A binder for this site on Aspergillus cutinase has to handle several kinds of chemistry at once. The site includes a β-strand whose backbone offers hydrogen bonds, flanking helices rich in nonpolar side chains, and scattered charged and polar groups that are costly to bury without a partner. All structures here are models, and every effect on binding is a computed estimate that no experiment has checked.

The target sequence is: MGASGGPKMAELVQTALKQCPDTKVVLGGYSQGAMVVHNADKKLESGQVVGAVTFGDPFKAQKPSNIDQFKTFCASGDPVCLDGGNFMAHLSYGSNAKEAAQFLAQAAGF

The starting design, a 69-residue minibinder, is: MKTFEGVEIIIEYDEDGITIFTVIFIEARVILIHAIDENYSPEELEIIEGVLEDMIENLPELYEEAAAQ

Here is the predicted structure of the unmutated complex.
Amino acid sequence: MGASGGPKMAELVQTALKQCPDTKVVLGGYSQGAMVVHNADKKLESGQVVGAVTFGDPFKAQKPSNIDQFKTFCASGDPVCLDGGNFMAHLSYGSNAKEAAQFLAQAAGF
Amino acid sequence: MKTFEGVEIIIEYDEDGITIFTVIFIEARVILIHAIDENYSPEELEIIEGVLEDMIENLPELYEEAAAQ
């Protein structure tokens, strides 16, 4: 699941940079969408995306090879990204939005 | 509930049930591309909405010097 979303996300990055070369592109993904970020990375060239964040990420241990600034949020007990039995943790990432936004803004140079 | 001035949001769906938000922060020249499940919940929307709000706070507005200097 999420395998076709990766190529689509990578295509959107490349189209954005083609149309606006001075734009900074950052990625995000939650749960299944986190896997999309990792799959998109495989089709990117290094430096096309300046930063990425994932939430509840089954692939959190696999740093994207083409994205230098990567941050992953895995709540304690979330079985999707951690060995845990508290699925309510998987629904808790709204509280990480501020830190995620700060990371992405810094990755984009701000 | 919230509106984000200077931000354009494009929503696209792929064949395998992924929703992709392309969020354009026009003045900052930053694009966020965020992916979630097509059957996203209010909690998933809270994540992207919160990220958008806080990115607006962390990305610069156009600097306006004329009134202060």

In the starting model, the binder's third strand pairs with the target strand running from K24 to Y30. The binder's first two strands face target S4, K8 and L12, while its helix lies along the target helix that carries A97 and A101. Each trial alters the template, meaning the best design so far, and is compared with it.

Trial 1 makes A35T in the third strand. Binder A35 forms backbone hydrogen bonds with target G28 and Y30, and its methyl group rests against G33 and V36. Predicted affinity decreases sharply. Threonine retains only the V36 contact, and the neighboring binder H34 loses its hydrogen bond to target G29. A β-branched side chain probably needs more room than this spot offers, prying the strands apart.

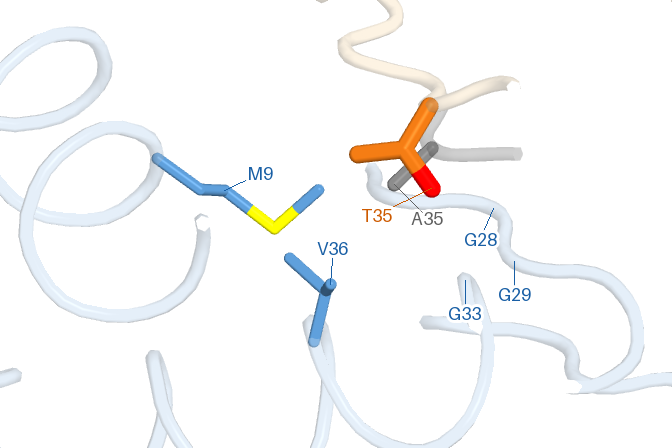
A35T near target G28, G29, G33 and V36, with the old side chain in gray, the new one in orange and target residues in blue. Only one of the repeated predictions is pictured each time, with dashes for its possible hydrogen bonds; only those that persist from model to model count as bonds in the text.

Trial 2 substitutes the preceding residue with H34F. The histidine lies against target G28, G29 and F55 and hydrogen bonds to the G29 backbone. The variant is a much better predicted binder and becomes the template. Phenylalanine gives up the hydrogen bond but keeps the other contacts and adds target Y30, while binder D37 and Y40 gain hydrogen bonds to target Q32 and S31. Glycines leave a flat, open surface, and with aromatic residues beside it, this one likely suits a nonpolar ring better than a polar imidazole.

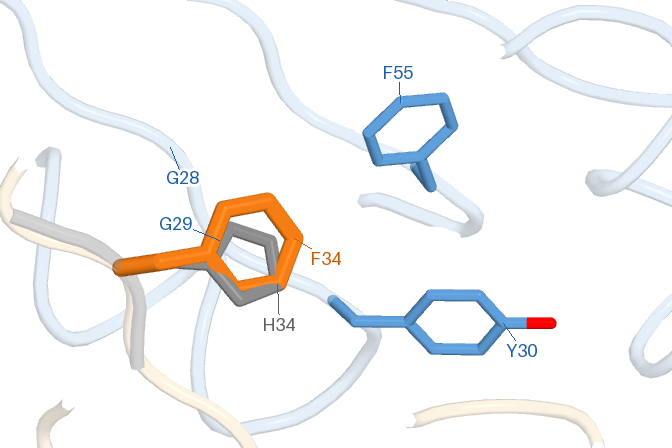
H34F with target G28, G29, Y30 and F55.

Trial 3 tests L62Q in the binder helix, where leucine touches target A101, Q102 and A105. The substitution is predicted to be damaging. Glutamine finds no lasting partner, and binder F34 loses its contact with target Y30. An amide is probably a poor cover for a patch made largely of alanine methyl groups.

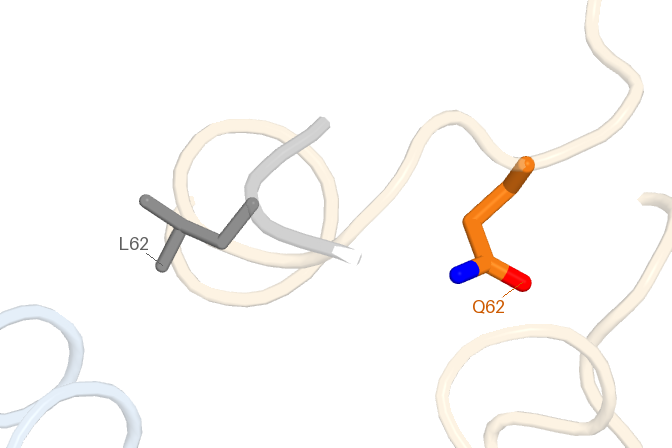
L62Q, with the previous binder laid onto the new pose and no target residue near enough to draw.

Trial 4 introduces L32W at a third-strand position that sits against target V26 and L27. This is expected to reduce affinity. Tryptophan keeps V26 and reaches target A101 and L104, but it loses L27, and binder V51 comes away from target Y30. The indole may be too bulky to fit between strand and helix without shifting its neighbors.

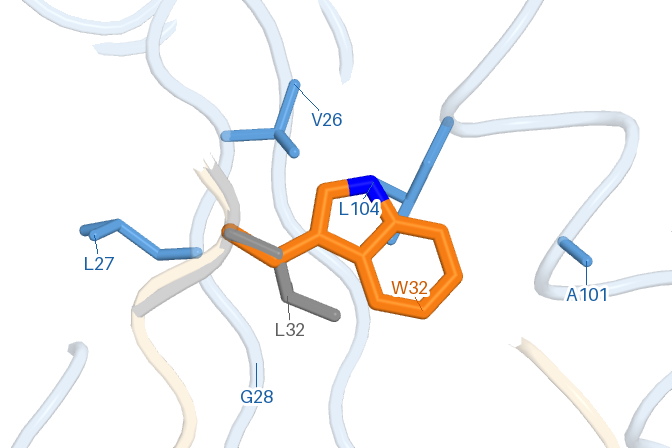
L32W among target V26, L27, G28, A101 and L104.

Trial 5 makes I31T. Binder I31 engages the target through backbone hydrogen bonds with K24 and V26. Predicted affinity is essentially unchanged, and the template stays as it is. Threonine preserves the pairing and adds hydrogen bonds to target T23. These may do little more than replace bonds to water, and both residues have the β-branched shape that suits a strand.

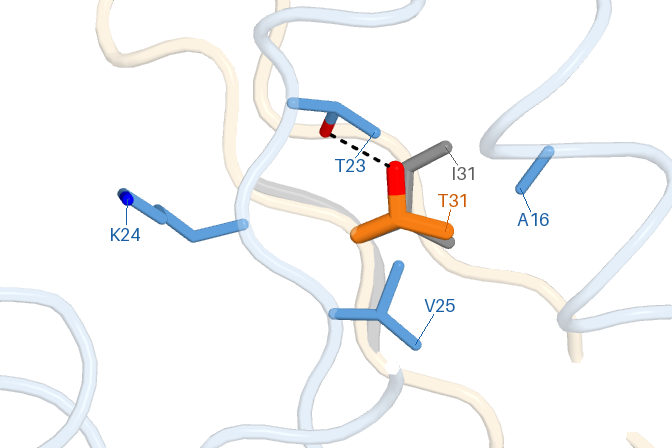
I31T beside target A16, T23, K24 and V25.

Trial 6 makes F21Y in the second strand, where the phenylalanine has no consistent contact with the target. The substitution is predicted to be tolerated, without any gain, and is not kept. Tyrosine also stays clear of the target, so its hydroxyl presumably has nothing there to help or hinder.

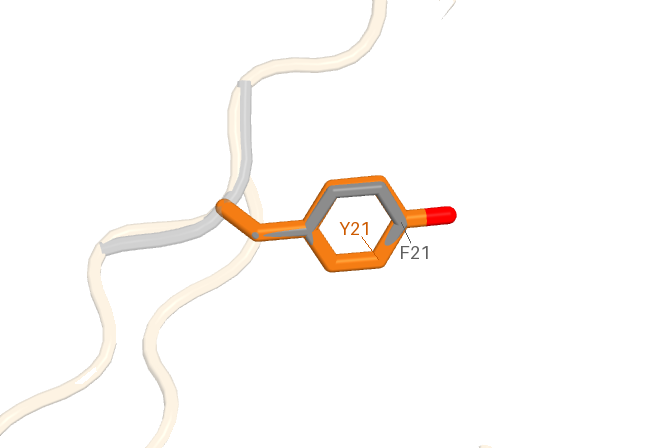
F21Y, with no target residue within drawing range.

Trial 7 applies F34Q to the ring that covers target G28, G29, Y30 and F55. The result is a poorer predicted binder. Glutamine touches only G28, and binder L32 loses its contact with target L27. Taken with the histidine comparison, this suggests that the site rewards a broad nonpolar face, which a flexible amide cannot supply.

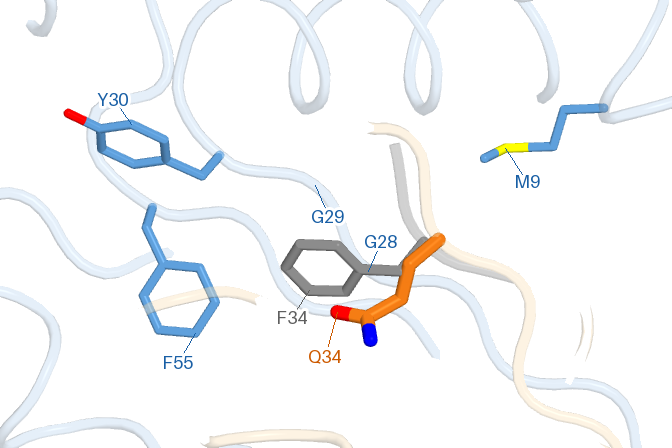
F34Q with target M9, G28, G29, Y30 and F55.

Trial 8 tests I36S, at a third-strand residue that only grazes target Y30 and G33. Predicted affinity decreases. Serine makes the same faint contacts, so these do not explain the result, although binder Y40 loses its hydrogen bonds to target S31 and H90. Isoleucine may help by holding the strand and the following loop in shape.

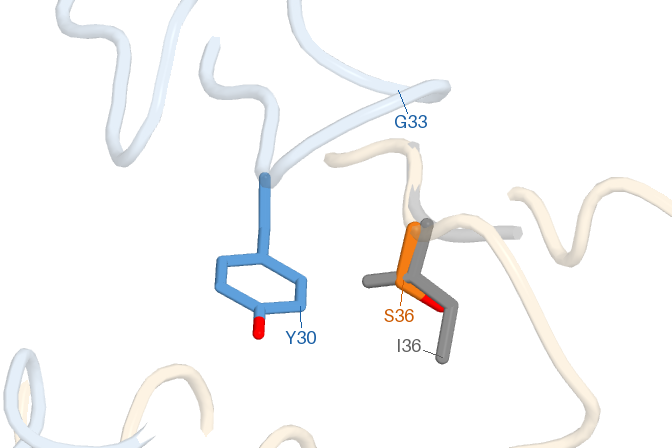
I36S near target Y30 and G33.

Trial 9 makes D37L at the end of that strand. The aspartate lies against target Q32 and hydrogen bonds to its backbone. The substitution is expected to reduce affinity. Leucine still touches Q32, but its side chain cannot accept a hydrogen bond, and binder I18 also slips away from Q32. This edge of the site appears to need a polar partner.

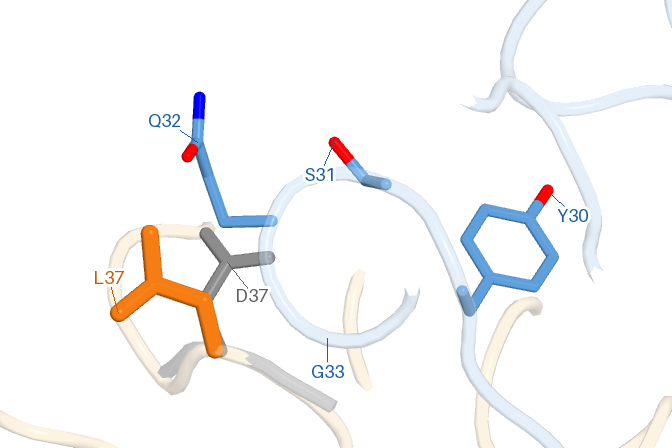
D37L beside target Y30, S31, Q32 and G33.

Trial 10 introduces E12V in the first strand, where binder E12 forms a salt bridge with target K8. The change is predicted to be damaging. Valine merely brushes the lysine, and binder F34 and D37 lose interactions farther away. Removing the charge pair is the simplest explanation, since a short hydrocarbon offers nothing to an ammonium group.

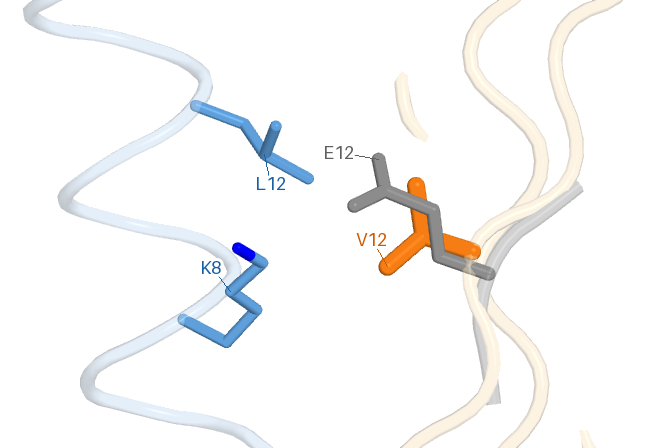
E12V with target K8 and L12.

Trial 11 makes M55F in the binder helix. The methionine nestles against target F55, A97 and A100. The variant is a poorer predicted binder. The new ring meets target A101, L104 and A105 instead, while binder F34 loses target Y30 and binder D37 loses Q32. A rigid ring probably cannot follow methionine into its recess, so the binder settles differently.

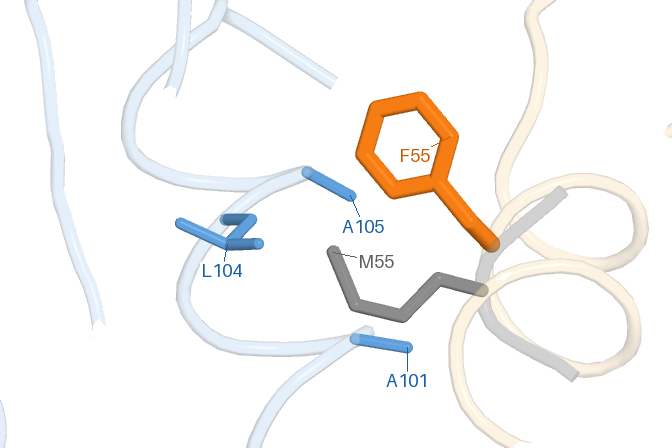
M55F near target A101, L104 and A105, with the previous binder laid onto the new pose.

Trial 12 combines E12D, I31T and P60L. In the template, binder E12 pairs with target K8, I31 bonds to the backbone of target K24 and V26, and P60 has no regular target contact. Predicted affinity increases greatly, and all three substitutions enter the template. Binder D12 keeps the salt bridge while fitting against target K8 and L12, T31 again bonds to target T23, and L60 stays off the target. Replacing a proline may steady the binder helix, but no single substitution can be credited, and I31T alone is neutral in trial 5.

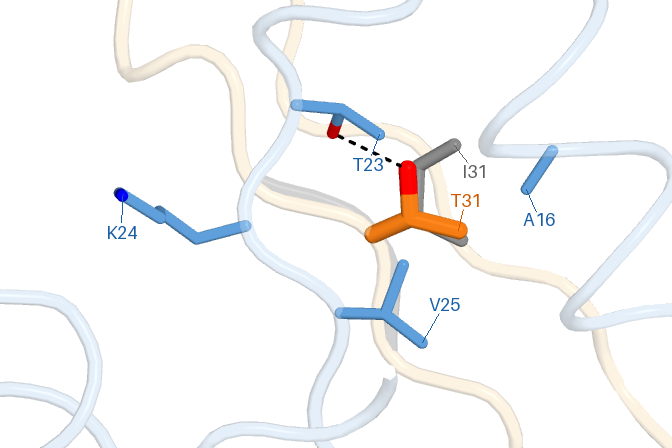
I31T, one of the substitutions in this trial, beside target A16, T23, K24 and V25.

Trial 13 combines D16G, I48V and L59R. Binder D16 hydrogen bonds to target S4, I48 contacts target Y30 and L91, and L59 covers target A101 and A105. The set is predicted to be severely damaging. Glycine only skims target M1, S4 and Q32, and neither valine nor arginine holds a contact. A lost hydrogen bond, a shortened side chain and a charge facing alanines could each contribute, and their effects cannot be separated.

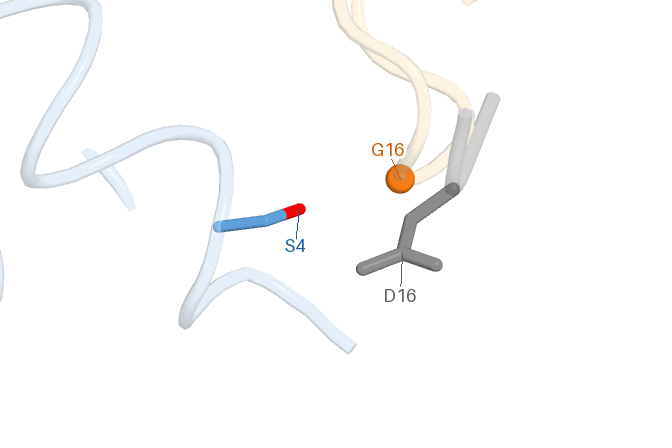
The D16G substitution with target S4.

Trial 14 tests I20T in the second strand, where isoleucine touches target K8, M9 and L12. Predicted affinity stays about level, and the template is retained. Threonine keeps only L12, and binder D14 loses its hydrogen bond to target G5. The contacts do not explain why this costs so little, though threonine does preserve the branched shape.

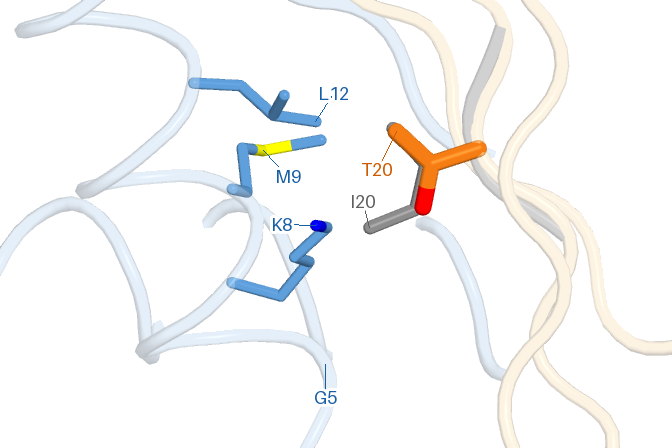
I20T facing target G5, K8, M9 and L12.

Trial 15 makes V30P, F34H and M55R together. Binder V30 touches target F110, F34 covers the patch around target G28 and G29, and M55 sits against target F55, A97 and A100. The variant is a far poorer predicted binder. Its placement on the target is too uncertain for contacts to be assigned. F34H reverses the gain of trial 2, proline may distort the pairing strand, and arginine brings charge to a nonpolar recess, but the share of each is unknown.

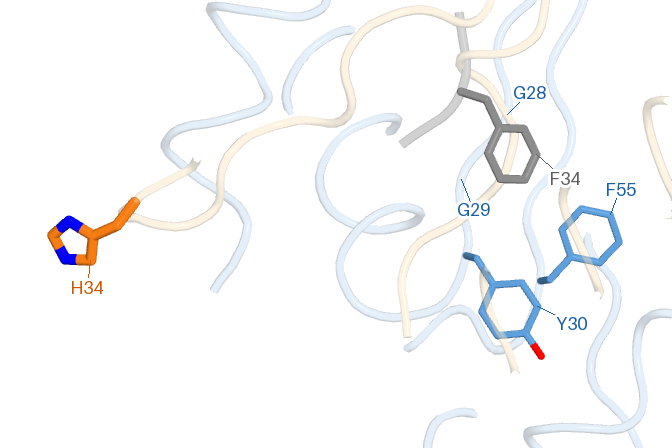
F34H with target G28, G29, Y30 and F55, showing the variant laid onto the earlier design's pose.

Trial 16 combines I10E, R29D and N58D. Binder I10 lies away from the target, R29 forms a salt bridge with target D22 and backbone hydrogen bonds with T23 and K24, and N58 touches target K98. The set is predicted to be tolerated, with no advantage, and is not carried forward. Binder D29 keeps the backbone bonds without the salt bridge, D58 adds a hydrogen bond to the K98 backbone, and E10 makes no contact. Either the bridge matters little or the other changes offset its loss.

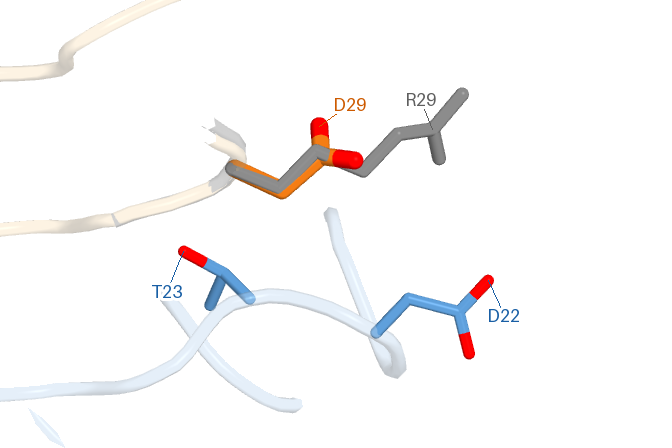
The R29D substitution beside target D22 and T23.

Trial 17 makes T3E, D12E and N39G. Binder T3 does not engage the target, D12 pairs with target K8 and touches L12, and N39 just reaches target Q32. Predicted affinity holds roughly steady, so the template is unchanged. Binder E12 keeps the salt bridge but loses the close packing, while E3 and G39 remain out of contact. Alongside E12V, this suggests that the negative charge matters more than the length of the side chain.

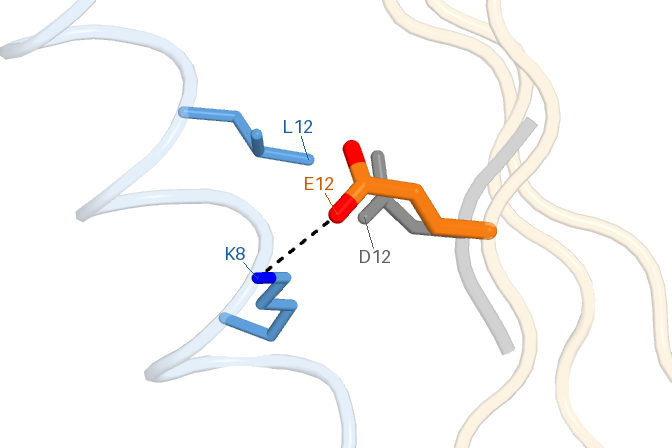
The D12E substitution with target K8 and L12.

Trial 18 combines D12E, A28P and R29G. Binder D12 pairs with target K8, A28 touches target F110, and R29 bonds to target D22, T23 and K24. The combination is expected to reduce affinity. Binder E12 still pairs with K8, P28 still touches F110, and G29 keeps the backbone bonds but not the salt bridge. Because D12E and the loss of this bridge each appear in a tolerated variant, a proline and glycine unsettling the start of the strand is a plausible, though unisolated, cause.

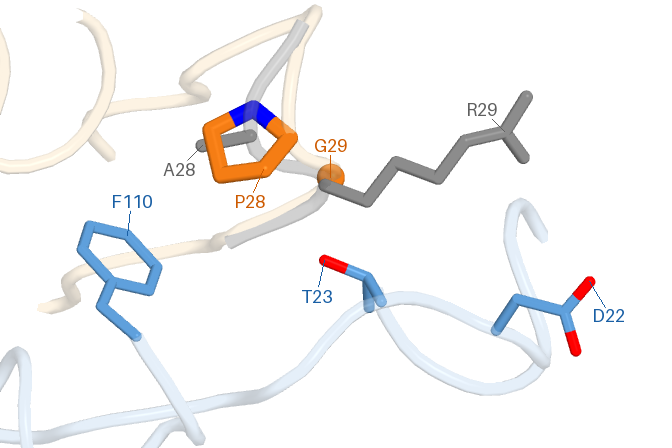
R29G and A28P near target D22, T23 and F110.

Trial 19 tests M55W, replacing the methionine that contacts target F55, A97 and A100. Predicted affinity decreases. Tryptophan spreads across target G28, V53, F55, A100, A101 and L104 and hydrogen bonds to the A100 backbone, while the A97 contact disappears and binder L62 leaves target F110. The wider footprint does not account for the outcome. As with phenylalanine, a rigid ring may fit less comfortably than a flexible chain.

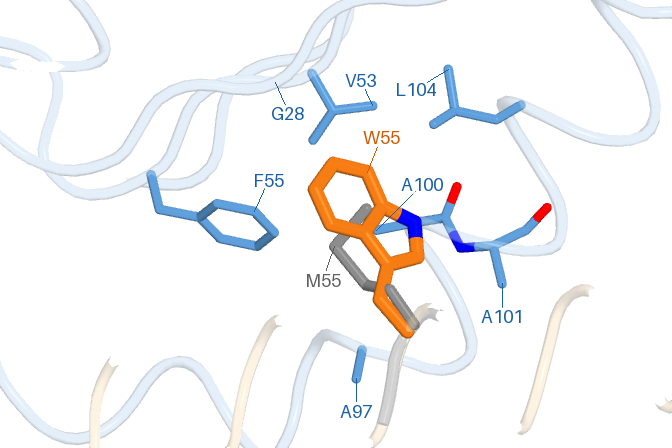
M55W among target G28, V53, F55, A97, A100, A101 and L104.

The best design overall is the one from trial 12, which carries E12D, I31T, H34F and P60L. It is a much better predicted binder than the starting design, and its interface is modeled with confidence.

Its sequence is: MKTFEGVEIIIDYDEDGITIFTVIFIEARVTLIFAIDENYSPEELEIIEGVLEDMIENLLELYEEAAAQ

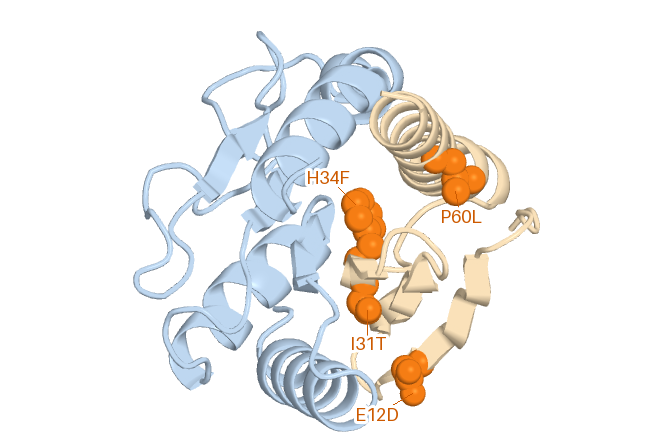
The final complex, with the target in pale blue, the binder in pale orange and the side chains that differ from the start as orange spheres.

For this target, the predictions favor a binder strand that pairs with the target backbone from K24 to Y30 and carries closely fitted side chains. The clearest preferences are phenylalanine at binder position 34, over target G28, G29, Y30 and F55, and a small residue at position 35, where alanine does much better than threonine. Position 32 prefers leucine to tryptophan, and position 36 prefers isoleucine to serine despite its slight contact. In the binder helix, the models favor flexible methionine at 55 and leucine at 62 against the target's alanine-rich helix. Nonpolar residues at 48 and 59 also line the interface, although they are only varied as part of a group.

Around this core, the predictions favor an acidic residue at binder position 12 for target K8 and a hydrogen bond acceptor such as aspartate at 37 for the target Q32 backbone. Binder positions 20 and 31 accept either isoleucine or threonine. The changes to avoid are added bulk at 32, 35 or 55, polar side chains on the nonpolar patches, and hydrocarbons in place of those polar partners. Extra contacts alone do not bring higher predicted affinity, and the favored side chains are those that fit while leaving the strand pairing and neighboring contacts in place.